How does a small helical protein hold on to a surface where greasy side chains sit among charged ones? That is the problem posed by this site on a putative pre-16S rRNA nuclease from an Omnitrophica bacterium. Leucines project from a loop, a helix mixes hydrophobic residues with glutamate, and glutamines and backbone groups offer hydrogen bonds. A partner has to cover the nonpolar parts without leaving polar groups buried and unpaired.

The target sequence: MSAKSGRILALDVGTKRVGVAFSDPLGLSAQPGPTLARRPSAPFYERLASLIAEKEIETVVVGLPIGQEGQRSGISHEAVQALLLECRKRFPEVEWTTCDERYTSIEASEILLAAPKKRRAEKGLRDQIAAQLILERYLHERPPSKEQP

The starting design, a 91-residue minibinder with two helices: SLDEIERRLERRWQELYEKSLRQFQEAVVMLRPGFAEAVAEAKEPEDVERAARRLRLMLRRAGERFQAVLERFRERREQFQRLMRELRRRQ

Folding the sequences together gives this model.
Amino acid sequence: MSAKSGRILALDVGTKRVGVAFSDPLGLSAQPGPTLARRPSAPFYERLASLIAEKEIETVVVGLPIGQEGQRSGISHEAVQALLLECRKRFPEVEWTTCDERYTSIEASEILLAAPKKRRAEKGLRDQIAAQLILERYLHERPPSKEQP
Amino acid sequence: SLDEIERRLERRWQELYEKSLRQFQEAVVMLRPGFAEAVAEAKEPEDVERAARRLRLMLRRAGERFQAVLERFRERREQFQRLMRELRRRQ
Repeated sequence: MSAKSGRILALDVGTKRVGVAFSDPLGLSAQPGPTLARRPSAPFYERLASLIAEKEIETVVVGLPIGQEGQRSGISHEAVQALLLECRKRFPEVEWTTCDERYTSIEASEILLAAPKKRRAEKGLRDQIAAQLILERYLHERPPSKEQP
Repeated sequence: SLDEIERRLERRWQELYEKSLRQFQEAVVMLRPGFAEAVAEAKEPEDVERAARRLRLMLRRAGERFQAVLERFRERREQFQRLMRELRRRQ
């Protein structure tokens, strides 16, 4: 009867949109979530607070844009760090961590290219897939918790 | 009671398995029309070869993702069953 590990939420932070994914209550799989508008920022944080409360989230994984080549279109490392700082202030009871998003972004694009055009037409699908891949990578790279009932 | 708790969790695990299986089935089912569409739009044999490589890669990755879920599921269920046996002994 251990319910110590709460659910995990993953964010794929873009310039205009944020993709969301959730773990199932047992932390075994990644489920797709909504895509949120990043601006205006007050409604974004209100919506994020609602998701955290509704799903009883204890950990949030934020995709972090890391570039060795030094060029990267899209949201900057600094912008994601600023969002993390604000999130830690607003949600101090939540554990905030990061995951390298470079390869999950490429994989999301490859998944969409393999899908029929009707499926690709859905707005926000890429953002959902990217967030889900971030969460799957986090779950895969985390050692199984043998002693966390 | 511990029996009731165990039955509830077993039911939830079955539901999670079925949901994960459906997600895997849907991912695989989607690949066939995506491949057919890519072939229909191909202008050179190289385009078909690229689509075939993508199909093979996506099938492999979908299978690996589903297997990872199954392994985590089995590990967690075994850990829980061991805990339940220990708790019953101490009651």

All the structures here are computed, and every effect on binding is estimated from those models, with nothing measured. Each mutant is compared with the reference, meaning the best design up to that point, and all substitutions are in the binder.

Stronger binder, weaker binder or no change: where does Q14R belong? Stronger, by prediction, and it becomes the reference. Neither the old glutamine nor the new arginine, on the binder's first helix, keeps any lasting contact with the target, so the interface does not explain the gain.

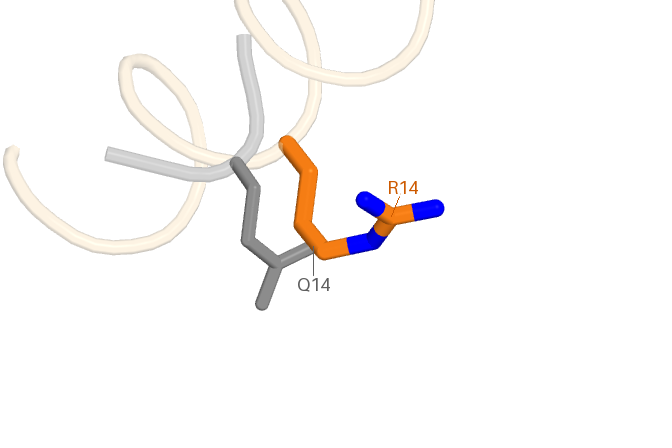
Q14R, with the old side chain in gray and the new one in orange; target residues, blue in the close-ups, are too distant to appear here. Each close-up shows one of several predicted models, with close polar atoms joined by dashes; only those that persist from model to model count as bonds in the text.

Would K19Q be expected to raise or lower binding? Most likely neither, so the reference stays. Lys19 on the first helix rests against the target's Gln31 and hydrogen-bonds to it. Glutamine keeps the hydrogen bond, which suggests that this contact does not need a positive charge.

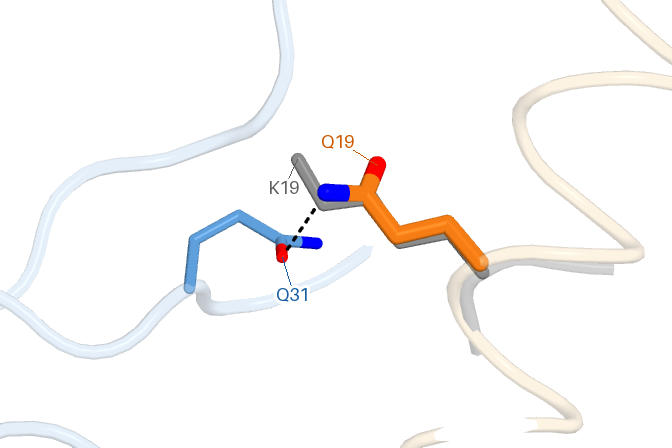
K19Q beside the target's Gln31.

Would you expect G34W and E75A together to loosen the binder's hold? Yes, the predicted hold is far weaker, and both are dropped. Gly34 on the first helix just grazes the target's Ala114, Ala115 and Pro116, while Glu75 on the second has no regular partner on the target. The mutant cannot be placed reliably. Tryptophan may be too bulky for a spot that held glycine, but the two substitutions are not tested apart.

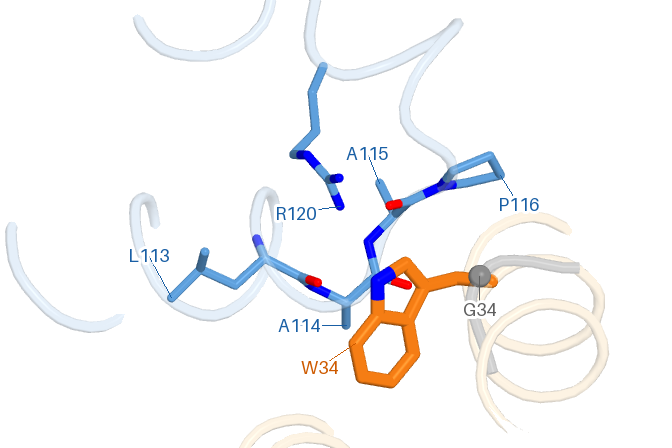
G34W overlaid on the reference pose, near target residues Leu113 to Pro116 and Arg120.

Is L16M good or bad for binding? Very bad, the prediction says, and leucine stays. The binder's Leu16 nestles against Asp24 and Leu26 in the target's loop, and with methionine no convincing complex emerges. Both side chains are hydrophobic and similar in size, so the likely issue is shape: a flexible, unbranched chain may fit this loop less well than a branched one.

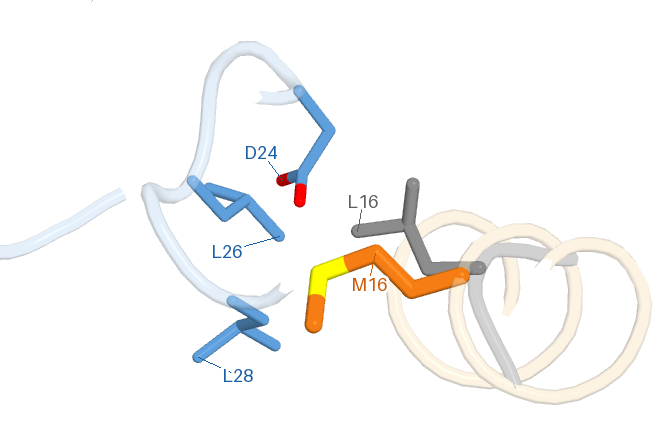
L16M overlaid on the reference pose, with the target's Asp24, Leu26 and Leu28.

True or false: R54F costs the binder some of its binding. True, the computed loss is large, and the mutant is set aside. Arg54 on the second helix lies against the target's Leu113 and Ala114, whereas the phenylalanine version has no dependable binding position. Those nonpolar neighbors might seem to invite a ring, but perhaps they are better served by a slender chain that can bend its charged tip toward water.

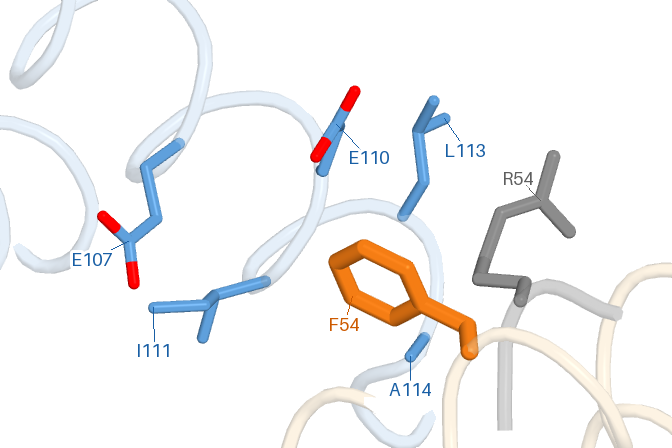
R54F with the target's Glu107, Glu110, Ile111, Leu113 and Ala114.

Does Q23Y make a stronger binder, a weaker one or no difference? A far weaker one in the model, so it is not kept. Gln23 on the first helix hydrogen-bonds to the target's Gln31 and to the backbone of its Ala30. With tyrosine, the binder's placement becomes uncertain. A large, rigid ring plausibly crowds the strand that the amide fits against.

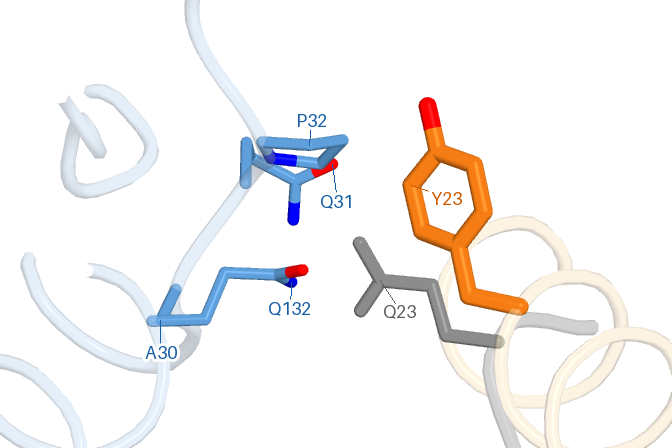
Q23Y overlaid on the reference pose, with the target's Ala30, Gln31, Pro32 and Gln132.

Should L16I raise or lower binding relative to the reference? Raise it, according to the prediction, and this mutant takes over as the reference. Isoleucine keeps leucine's contacts with the target's Asp24 and Leu26 and also reaches Leu28. Farther along, the binder's Gln23 gains a hydrogen bond to the target's Gln132. Moving the branch closer to the backbone seems to match the loop's contour better.

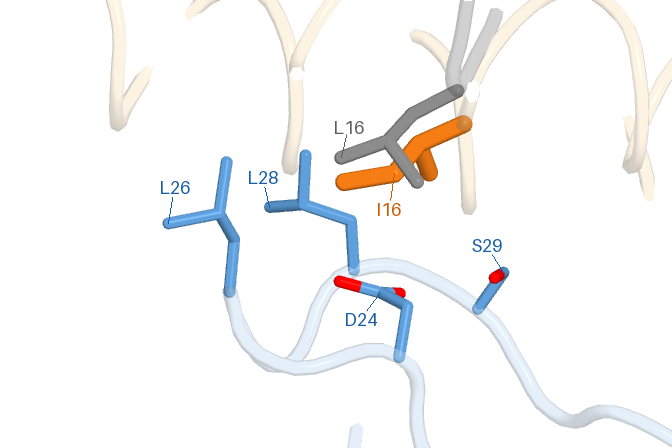
L16I among the target's Asp24, Leu26, Leu28 and Ser29.

Does L31F loosen the binder's grip? No, it tightens the modelled grip and is carried forward. Leu31 on the first helix only brushes the target's Ala114, while phenylalanine settles against both Ile111 and Ala114. Covering more of this hydrophobic helix face apparently outweighs a lost contact between the binder's Met30 and the target's Arg119.

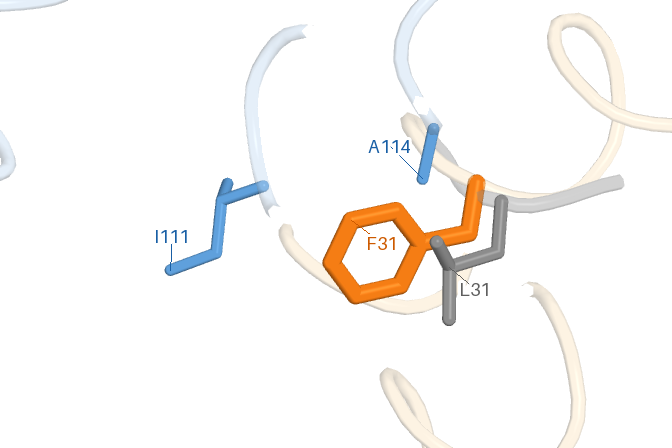
L31F next to the target's Ile111 and Ala114.

Good or bad for binding: R72Y? Bad, by a wide predicted margin, and arginine stays. Arg72 on the second helix leans on the target's Leu28, hydrogen-bonds to that residue's backbone and forms a salt bridge with Glu136. The mutant yields no trustworthy arrangement of the two chains. Tyrosine could offer a nonpolar surface, but probably cannot reproduce arginine's combination of reach, hydrogen bonding and charge.

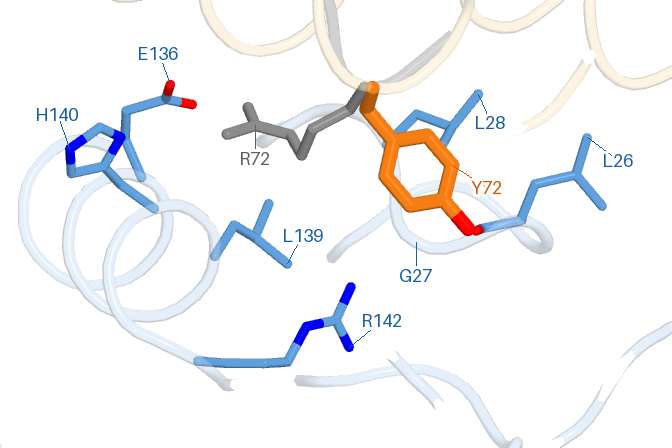
R72Y overlaid on the reference pose, with target residues including Leu28, Glu136 and Leu139.

True or false: F73I gives up some binding. False, it gains predicted binding and joins the reference. Phe73 on the second helix sits against the target's Leu28, which isoleucine hardly reaches, and the binder's Trp13 also eases away from the target's Leu26. The contacts thin out, so they do not account for the improvement.

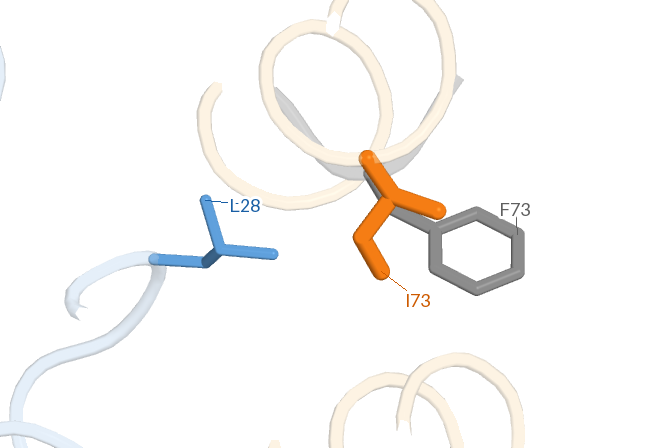
F73I beside the target's Leu28.

Which bin does F35Q fall into: stronger, weaker or unchanged? Weaker, as computed, so phenylalanine remains. Either side chain at this first-helix position only skims the target's Ala114, but the binder's Arg65 loses its packing against the target's Glu136. The effect may be indirect, with the ring helping to support the binder's own fold.

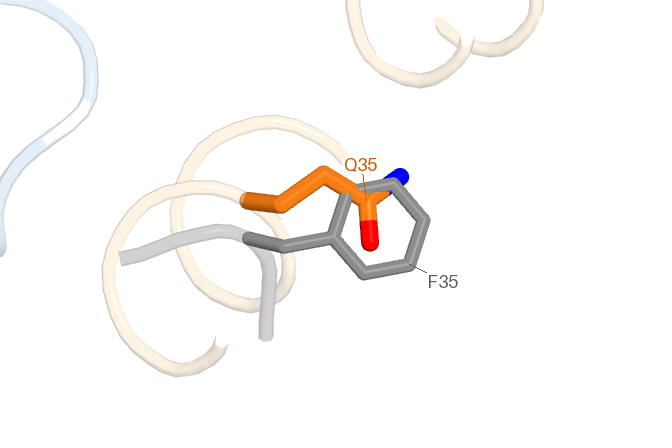
F35Q, with no target residue near enough to be drawn.

Would V69M be expected to raise binding or lower it? Lower it, most likely, and the reference keeps valine. Both residues meet the target's Ser29 from the second helix, but in the mutant the binder's Gln23 loses its hydrogen bond to the backbone of the target's Ala30. The longer side chain may nudge the two surfaces out of register.

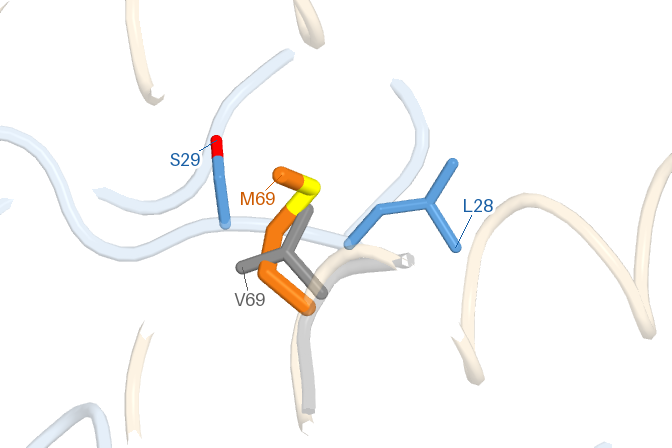
V69M with the target's Leu28 and Ser29.

Would W13F combined with K19Q loosen the hold? No, the pair is predicted to tighten it, and both enter the reference. On the first helix, Trp13 has only glancing contact with the target's Leu26 and Leu28, whereas phenylalanine fits against both. Gln19 lies against the target's Gln31, as lysine does. Since K19Q alone makes little difference in an earlier background, the smaller ring is the likelier contributor, though it is never tested alone.

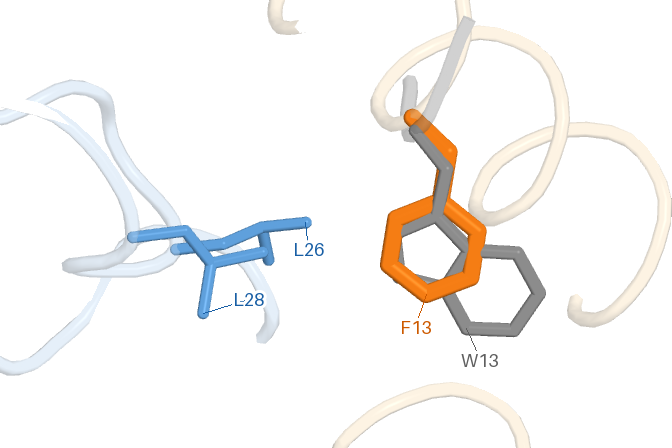
W13F beside the target's Leu26 and Leu28.

Is I16M good or bad for binding in this background? Bad, in the model, and isoleucine is retained. Methionine touches the same target residues, Asp24, Leu26 and Leu28, so the list of partners does not explain the loss. It has now fallen behind both leucine and isoleucine, which supports the idea that this position prefers a branched shape.

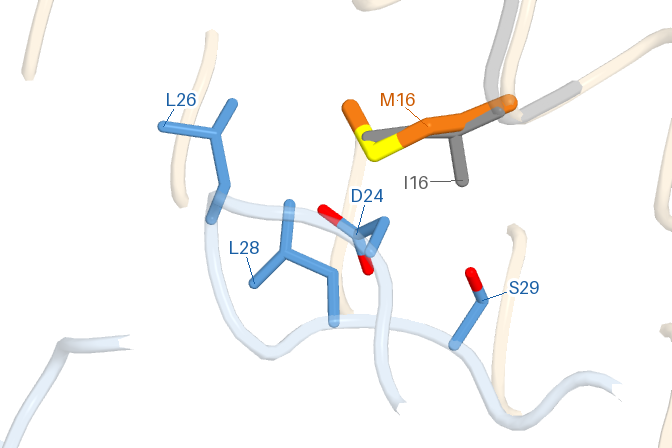
I16M among the target's Asp24, Leu26, Leu28 and Ser29.

True or false: Q23N with L83R costs binding. False, predicted binding holds about level, and the reference is unchanged. The shorter asparagine gives up Gln23's hydrogen bonds to the target's Ala30 backbone and Gln132, and only brushes Ala30 and Pro32. On the second helix, Arg83 loses leucine's faint contact with the target's Gln148 and Pro149. Unless the substitutions offset each other, those hydrogen bonds are dispensable, and tyrosine's trouble at position 23 is more probably its bulk.

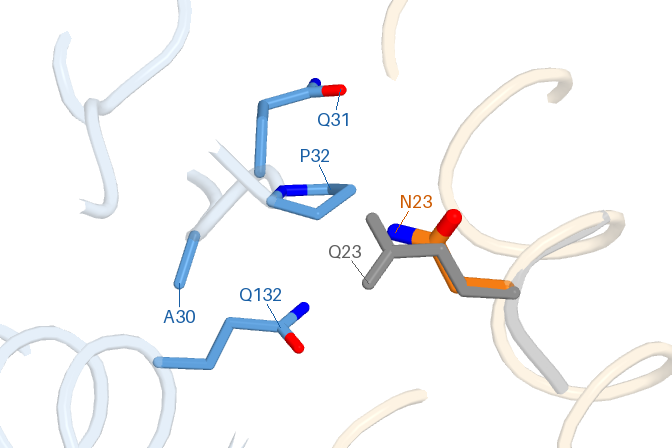
Q23N with the target's Ala30, Gln31, Pro32 and Gln132.

Stronger, weaker or no change: how would you sort E46R? No real change is predicted, and it is not adopted. The substitution reverses a charge on the second helix, but neither side chain engages the target, which is presumably why it matters so little.

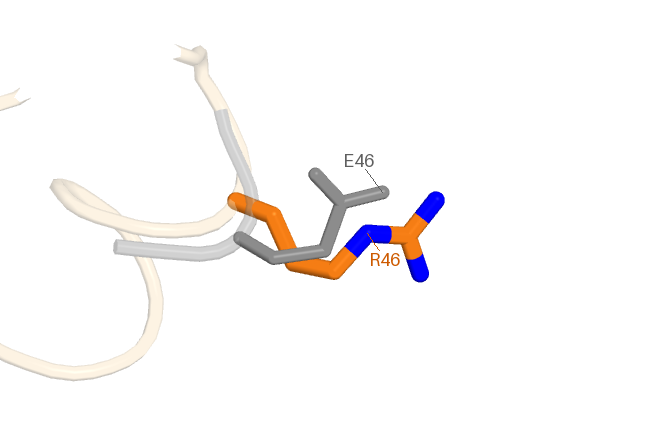
E46R, with no target residue within drawing distance.

Is R82Y likely to raise or lower binding? Neither, as far as the model can tell, so the reference stands. This position lies toward the end of the second helix, where both arginine and tyrosine lack a consistent target contact. An aromatic ring seems to add little without a surface to cover.

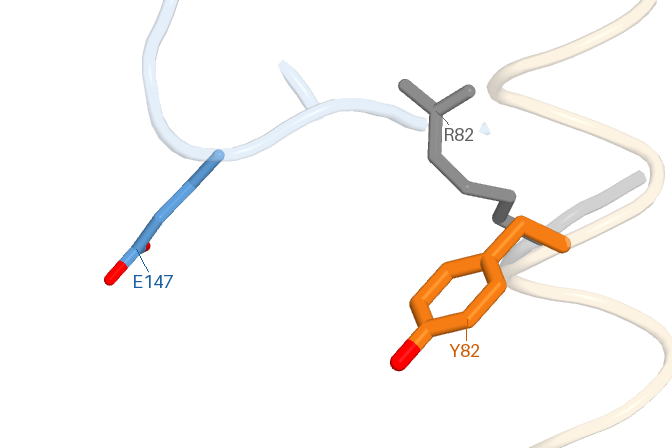
R82Y with the target's Glu147.

Would you expect P33T to loosen the binder's hold? No, the computed hold tightens, and the mutant becomes the reference. Threonine, like proline, rests on the target's Pro116. Elsewhere, the binder's Arg65 replaces its Arg72 in the salt bridge with the target's Glu136, and its Arg54 loses contact with the target's Leu113. Removing proline's backbone constraint may let the first helix settle differently, though the contacts do not single out a cause.

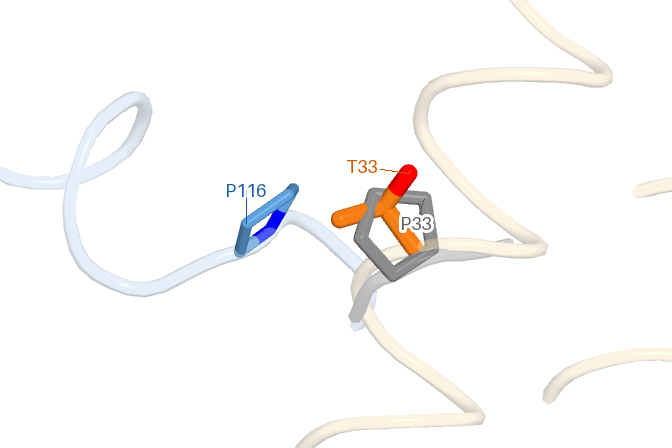
P33T against the target's Pro116.

Good or bad for binding: F13Y together with R61V? Neither, by prediction, and the pair is left behind. Tyrosine keeps the ring's contacts with the target's Leu26 and Leu28. On the second helix, valine gives up Arg61's salt bridge with the target's Glu110 and scarcely reaches Glu107, while the binder's Arg54 regains the target's Leu113. Each substitution may be harmless, or their effects may cancel.

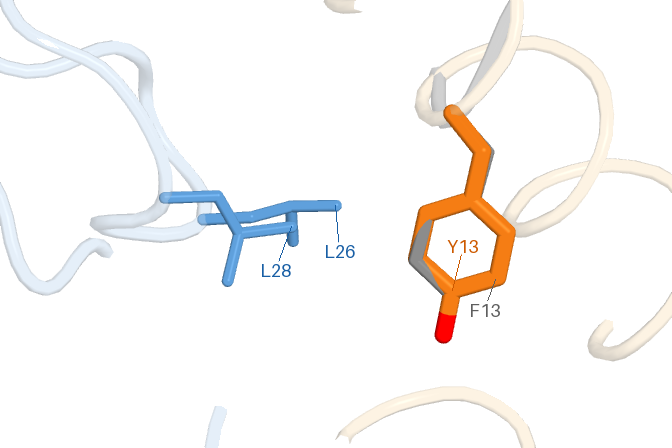
F13Y beside the target's Leu26 and Leu28.

The best design overall is therefore the P33T mutant, which also carries W13F, Q14R, L16I, K19Q, L31F and F73I. Its interface is modelled with confidence, and it is predicted to bind far better than the starting design.

Its sequence: SLDEIERRLERRFREIYEQSLRQFQEAVVMFRTGFAEAVAEAKEPEDVERAARRLRLMLRRAGERFQAVLERIRERREQFQRLMRELRRRQ

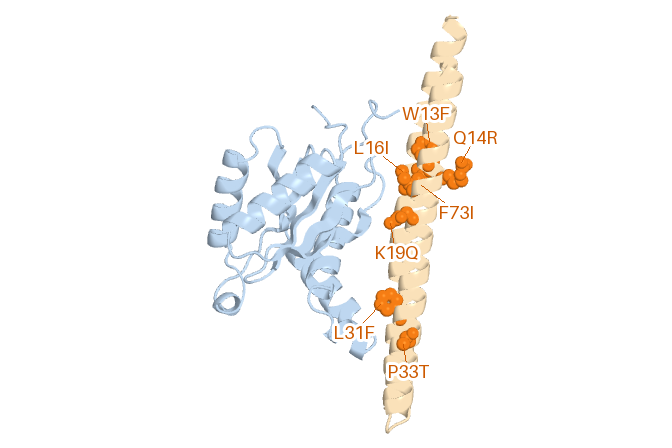
The whole final complex, with the target in pale blue, the binder in pale orange and the side chains that differ from the start as orange spheres.

So what does this target want? Around its Leu26 and Leu28, the predictions favor hydrophobic side chains of the right shape: a single aromatic ring at binder position 13 and a branched residue, preferably isoleucine, at 16. Nearby, they prefer valine to methionine at 69 and isoleucine to phenylalanine at 73. Over the target's Ile111 and Ala114, they favor phenylalanine at binder position 31, alongside Met58, and against its Pro116 they favor threonine at 33.

Polar side chains complete the modelled interface. The binder's Arg72 and Arg76 hydrogen-bond to the backbone of the leucine loop, its Arg54 lies against the target's Ala114, and a modest amide at 23 suits the target's strand. The binder's Glu41, Arg61 and Arg65 pair with the target's Lys117, Glu110 and Glu136, respectively, although no single salt bridge is shown to be essential. The binder's Arg14 and Phe35 are also favored, despite little or no direct contact.

The predictions argue against methionine at binder positions 16 and 69, against the aromatic replacements tried at 23, 54 and 72, and probably against bulk in place of Gly34. Extra size appears to help where a side chain falls short of a nonpolar patch, and tends to hurt where the two surfaces already meet.